The target is the proliferating cell nuclear antigen (PCNA) C-terminal domain-containing protein from Thermoprotei.

Target sequence: MNLEISEEELPEPQLEFNASATILSDPLKHGIKDAETVGDTVEFIAETEEEFIIKGKGEASETETRISKESGALISLEVKEPSRSSYAIEYLKNIVALTKVADAVTVKFSTRMPVMLEFSIMGEGKVVYLLAPKVE

Starting minibinder sequence: MKKKKIEVNELVDKEEIEKLAEKFPVYIMLEKEGLKIAAFLKIDGDIQYIVAYVNSKDKKIKEKVKDILEEILELN

Folding the sequences together gives this model.
Amino acid sequence: MNLEISEEELPEPQLEFNASATILSDPLKHGIKDAETVGDTVEFIAETEEEFIIKGKGEASETETRISKESGALISLEVKEPSRSSYAIEYLKNIVALTKVADAVTVKFSTRMPVMLEFSIMGEGKVVYLLAPKVE
Amino acid sequence: MKKKKIEVNELVDKEEIEKLAEKFPVYIMLEKEGLKIAAFLKIDGDIQYIVAYVNSKDKKIKEKVKDILEEILELN
Repeated sequence: MNLEISEEELPEPQLEFNASATILSDPLKHGIKDAETVGDTVEFIAETEEEFIIKGKGEASETETRISKESGALISLEVKEPSRSSYAIEYLKNIVALTKVADAVTVKFSTRMPVMLEFSIMGEGKVVYLLAPKVE
Repeated sequence: MKKKKIEVNELVDKEEIEKLAEKFPVYIMLEKEGLKIAAFLKIDGDIQYIVAYVNSKDKKIKEKVKDILEEILELN
């Protein structure tokens, strides 16, 4: 994770991403919870601009949540390159509370790169949550 | 035993930040109540470790930062 730091300022990430999905927060939460029922790893997939996919993979079964404009949960999706990347669910559970106070989330990622989750909190506030990938 | 350990620091040492970034899978930036807060988070067993930074030397502000992190992240 590349961070630019000044002695007088808090660190800021300097990352560019190949996939950027803005989606309703509840589908993100539900996709992560579904993935947790089968394993400890979730995969985010954006291969085209038609849908964002959350896939849970376990030893015996898989879960899949498809977020598309037809379902009404995909606000926008930009895909510069097909992207898929895996993350440890235990670290994504921290953001479940944020889905209760932010109606939408922007999910930015690239293959085998960190995911950046951006939440705008009602009232006043912004949270950027950057999570390193689970690589194997 | 507590499930979380939160440390709030006021100054950012570049060397320390680079070490944290290597060991902490999560980096958080948040703005709330006029404060800009950066935090690193990792999980080791049943304990969540959070090292946070705020641009203030005030002990009251540091305690407020801890409260904000506990509220927003719903730490377990």

All structures and binding outcomes are computational predictions, and none has been measured.

## Mutant 1

With the binder substitutions tyrosine 27 to tryptophan and glutamate 31 to arginine, predicted binding falls sharply relative to the starting design, which serves as the reference. Binder Tyr27 originally lies against target Met1, Leu3 and Pro11 and hydrogen-bonds to the Pro11 backbone, while Glu31 pairs its backbone with target Lys126. The mutant cannot be placed reliably. Losing the tyrosine hydroxyl may contribute, but the two effects are inseparable.

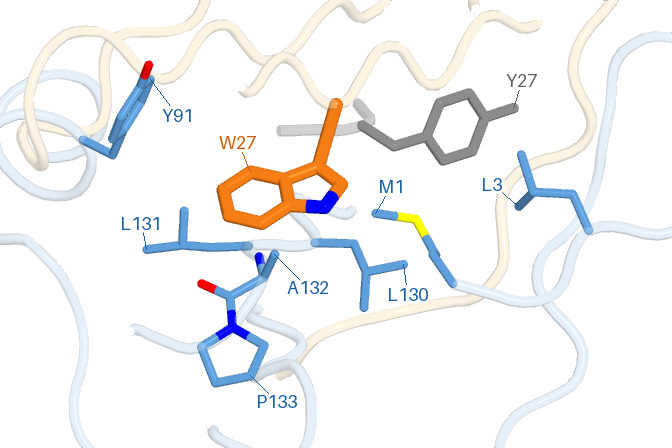
Tyrosine 27 to tryptophan, overlaid on the reference near target Met1, Leu3 and Leu130, with the old side chain gray, the new orange and target residues blue. In every panel, a dashed line is a polar contact in that particular model; some don't hold up in repeat predictions, and the text doesn't count them.

## Mutant 2

Modeling suggests that methionine 29 to glutamate with tyrosine 53 to proline greatly loosens binding. Binder Met29 contacts target Glu12, Pro13 and Val128, and Tyr53 grazes target Leu10; the mutant has no dependable binding mode. A charge may suit this partly nonpolar patch poorly, and proline may disrupt its own strand.

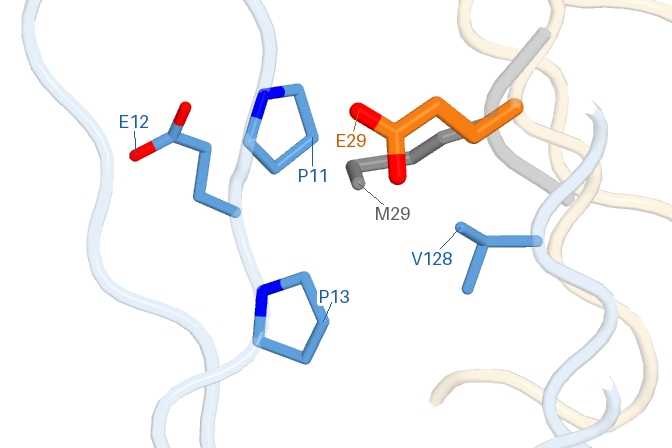
Methionine 29 to glutamate, overlaid near target Glu12, Pro13 and Val128.

## Mutant 3

According to the structural model, leucine 41 to aspartate with isoleucine 72 to valine strongly decreases binding. The original side chains rest on target Tyr91 and Leu98, respectively, and the mutant's placement is uncertain. Burying a carboxylate against an aromatic ring is plausibly costly, although the shorter valine could also matter.

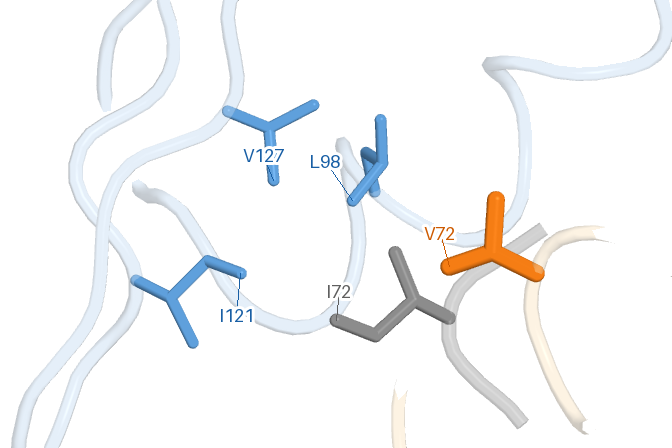
Isoleucine 72 to valine, overlaid near target Leu98, Ile121 and Val127.

## Mutant 4

Methionine 29 to arginine with lysine 62 to leucine is expected to lower affinity substantially. No reliable complex emerges. Binder Lys62 has no persistent target contact, so suspicion falls on position 29, where a charge again replaces the nonpolar side chain beside target Pro13 and Val128.

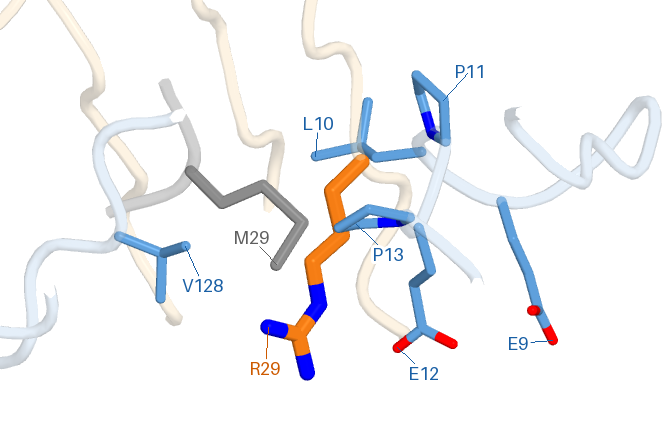
Methionine 29 to arginine, overlaid near target Glu12, Pro13 and Val128.

## Mutant 5

Following methionine 29 to leucine and asparagine 55 to lysine, predicted binding is enhanced. Binder Leu29 keeps the backbone hydrogen bond to target Val128 but shifts its packing to target Leu10, while binder Tyr27 picks up target Pro13. Lys55 brushes target Glu8, where asparagine had no lasting contact. Rearranged hydrophobic packing or the complementary charge could explain the gain. This mutant becomes the reference.

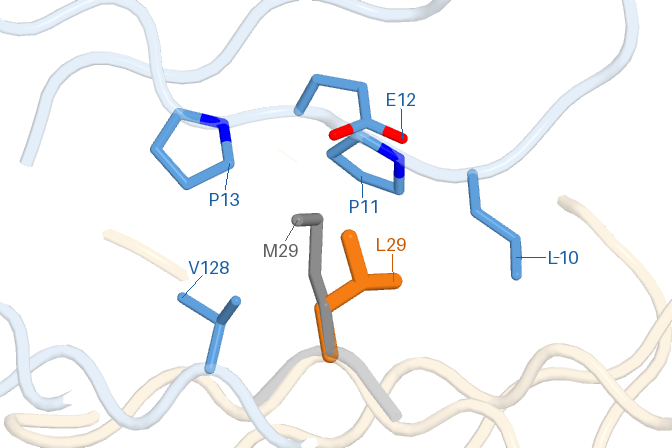
Methionine 29 to leucine, with target Leu10, Pro13 and Val128.

## Mutant 6

With proline 25 to tyrosine and tyrosine 27 to methionine in place, computed binding drops steeply. Position 25 retains its contacts with target Tyr91 and Ala132. Met27 lies against target Leu3, Pro13 and Leu130 but lacks tyrosine's contacts with Met1 and Pro11, including the hydrogen bond. Binder Leu29 also loses target Leu10. These losses suggest that the ring and hydroxyl of Tyr27 matter.

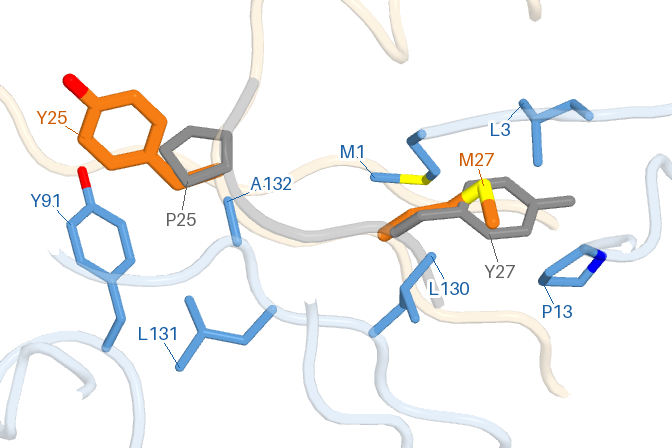
Proline 25 to tyrosine and tyrosine 27 to methionine, with target Leu3, Pro13, Tyr91 and Leu130.

## Mutant 7

The modeled complex suggests that alanine 21 to phenylalanine with leucine 29 to valine hardly changes binding. Phe21 reaches target Pro11 and Pro13, whereas alanine only skims Met1 and Leu3. Val29 preserves backbone pairing with target Val128 but gives up Leu10. The gain and loss may cancel, and neither substitution is kept.

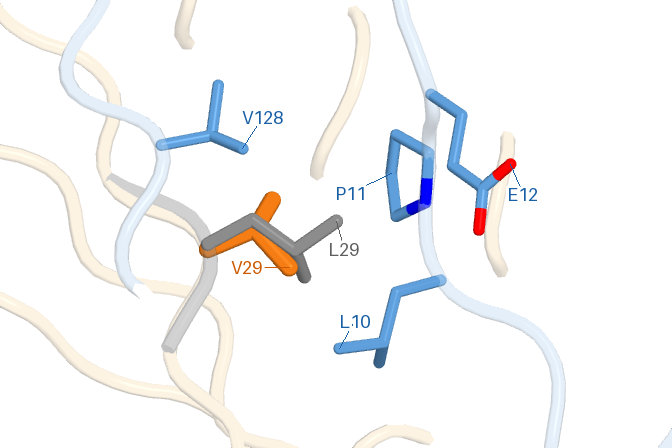
Leucine 29 to valine, with target Leu10 and Val128.

## Mutant 8

According to the model, leucine 30 to tryptophan with glutamate 31 to tryptophan greatly decreases binding. In the reference, Leu30 sits against target Val127 and Glu31 pairs with the target Lys126 backbone. The mutant lacks a convincing placement, perhaps because two bulky rings obstruct the pairing of binder and target strands.

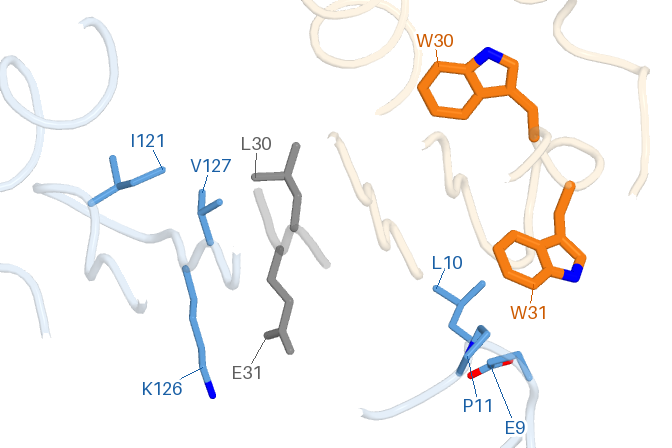
Leucine 30 and glutamate 31 to tryptophan, overlaid near target Ile121, Lys126 and Val127.

## Mutant 9

Aspartate 13 to leucine with lysine 55 to arginine is expected to leave affinity essentially intact. Position 13 makes no consistent contact in either form. Arg55 turns a marginal contact with target Glu8 into a salt bridge, and binder Glu31 gains packing against target Lys126. Competition from water may limit the value of these polar contacts. The reference stays.

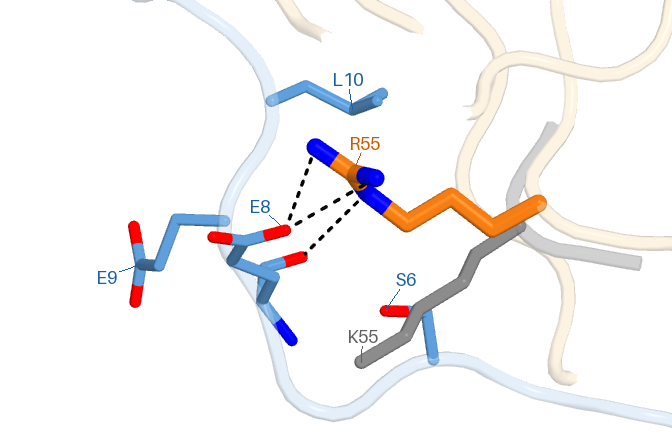
Lysine 55 to arginine, with target Glu8, Glu9 and Leu10.

## Mutant 10

Following leucine 30 to isoleucine and glutamate 74 to glycine, modeled binding is stronger. Ile30 retains the contact with target Val127, which binder Ile72 now also reaches. Gly74 gives up a salt bridge to target Lys100 and most contact with Ala97, and binder Leu29 loses target Leu10. Isoleucine's preference for strands may help, but the contacts alone do not explain the gain. This mutant becomes the reference.

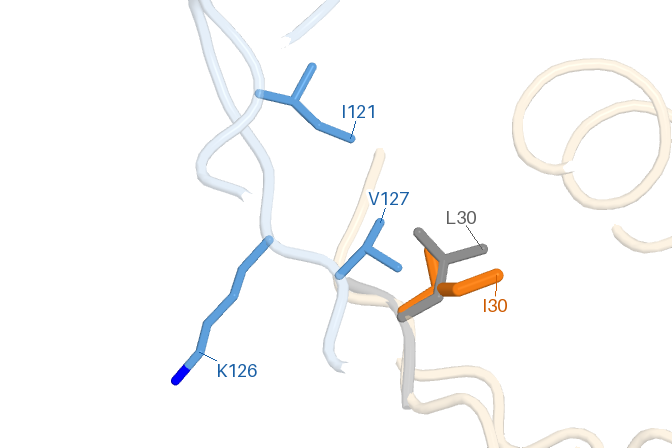
Leucine 30 to isoleucine, with target Ile121, Lys126 and Val127.

## Mutant 11

With lysine 14 to valine and glutamate 31 to aspartate, predicted binding falls far below the reference. Binder Lys14 ordinarily leans on target Ile5, and Glu31 pairs with target Lys126; the mutant's contacts cannot be assigned reliably. Valine has less reach and aspartate generally favors strands less than glutamate, so either could contribute.

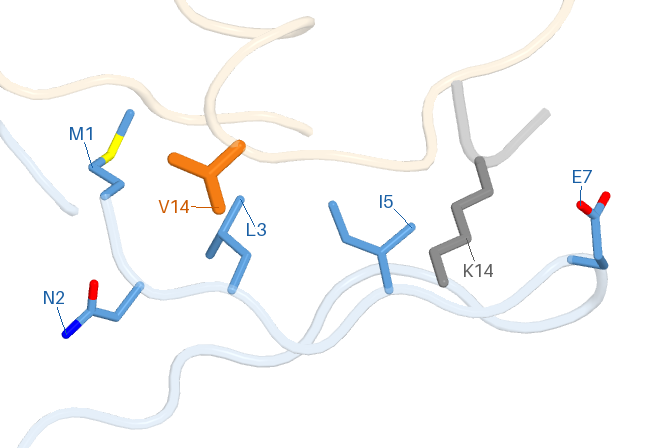
Lysine 14 to valine, overlaid near target Leu3, Ile5 and Glu7.

## Mutant 12

Modeling suggests that glutamate 31 to aspartate with alanine 38 to glycine severely loosens binding. No well-defined complex results. Glycine removes the methyl group that meets target Leu10. A second large loss involving Asp31 suggests that it disturbs pairing with target Lys126, although it is not tested alone.

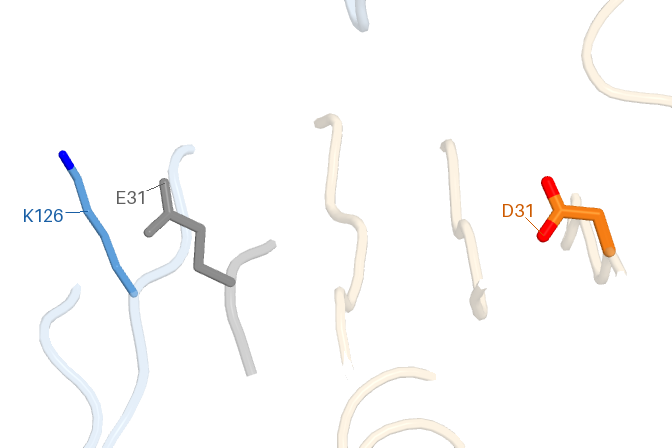
Glutamate 31 to aspartate, overlaid near target Lys126.

## Mutant 13

According to the structural model, lysine 42 to arginine with isoleucine 72 to leucine leaves binding largely unaffected. Position 42 remains at the fringe of target Tyr91. Leu72 holds target Leu98 but loses Val127, while the binder Leu73 backbone gains a hydrogen bond to target Asn94, possibly compensating. Neither substitution is retained.

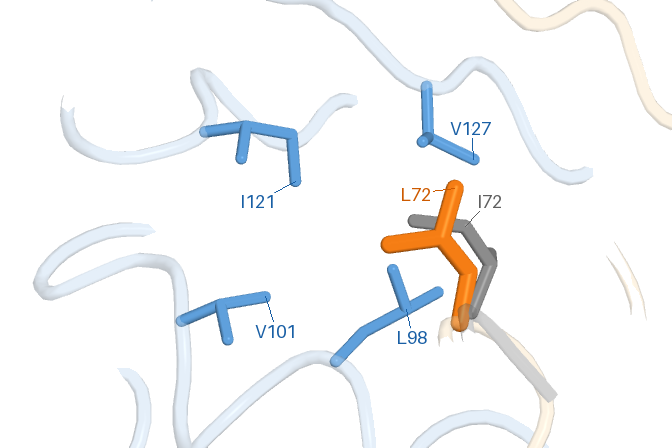
Isoleucine 72 to leucine, with target Leu98 and Val127.

## Mutant 14

Lysine 2 to arginine with glutamine 48 to serine is expected to leave affinity about level. Arg2 gains a glancing contact with target Glu90. The shorter Ser48 loses glutamine's hydrogen bond to target Asn94, which appears dispensable here. The reference is unchanged.

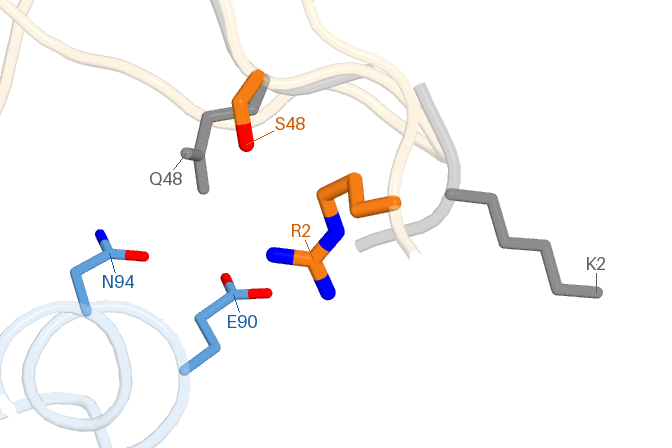
Lysine 2 to arginine and glutamine 48 to serine, with target Glu90 and Asn94.

## Mutant 15

Following valine 12 to threonine and glutamate 18 to lysine, predicted binding is practically unaltered. Thr12 loses faint contacts along the target's N-terminal loop, while Lys18 settles more fully against target Ile5. Binder Leu11, Lys14 and Ala21 gain contacts with target Leu10, Ser6 and Leu3, respectively. These additions bring no evident benefit, and the reference stands.

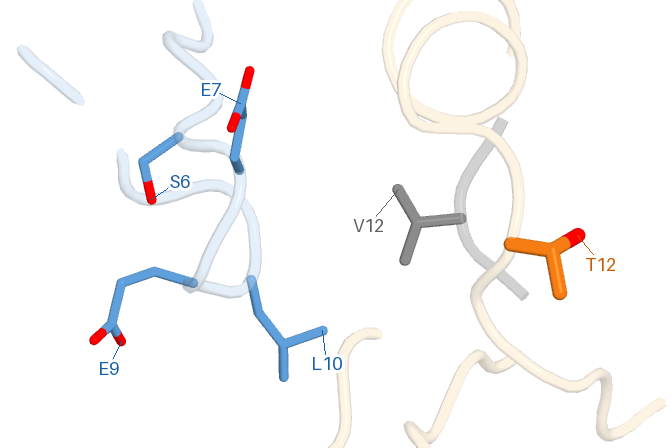
Valine 12 to threonine, with target Ser6, Glu7, Glu9 and Leu10.

## Mutant 16

With lysine 42 to aspartate and leucine 75 to histidine, computed binding declines sharply. The original residues only graze target Tyr91 and Asn94, respectively, yet the mutant has no trustworthy placement. Such light contacts do not explain the loss; aspartate may destabilize the strand carrying binder Leu41 and Ile43.

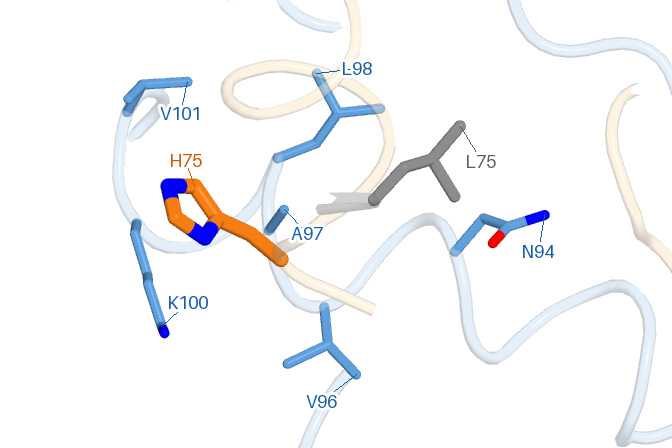
Leucine 75 to histidine, overlaid near target Asn94, Ala97 and Leu98.

## What the predictions favor

Mutant 10 is the best design by predicted binding. It carries methionine 29 to leucine, leucine 30 to isoleucine, asparagine 55 to lysine and glutamate 74 to glycine.

Final sequence: MKKKKIEVNELVDKEEIEKLAEKFPVYILIEKEGLKIAAFLKIDGDIQYIVAYVKSKDKKIKEKVKDILEEILGLN

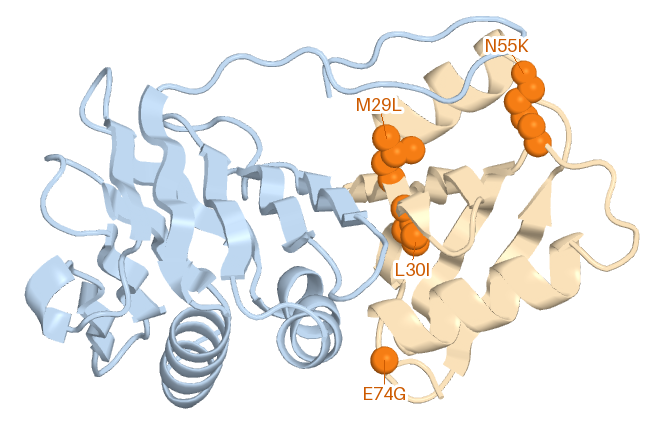
The final complex, with the target pale blue, the binder pale orange and side chains that differ from the start as orange spheres.

The modeled interface centers on binder residues 25 to 31, whose backbone pairs with target Ala132, Leu130, Val128 and Lys126. Here the predictions favor tyrosine at 27 against the target's N-terminal loop, an aliphatic residue such as leucine at 29, isoleucine at 30 against target Val127, and retention of glutamate at 31.

Nonpolar side chains surround this strand. Binder Val26, Ile28, Leu41 and Ile43 together cover target Tyr91 and Tyr129, while binder Ile17, Ala38 and Phe40 meet target Ile5, Leu10 and Leu3. Isoleucine or leucine at 72 suits target Leu98. At the edge, lysine and arginine at 55 appear comparable beside target Glu8, and extra peripheral contacts offer little predicted gain.

The predictions disfavor designs that replace Tyr27, put a charge at 29, crowd 30 and 31 with large rings, or introduce aspartate, proline or glycine into the binder's strands. Because every mutant pairs two substitutions, these preferences at individual positions remain inferences.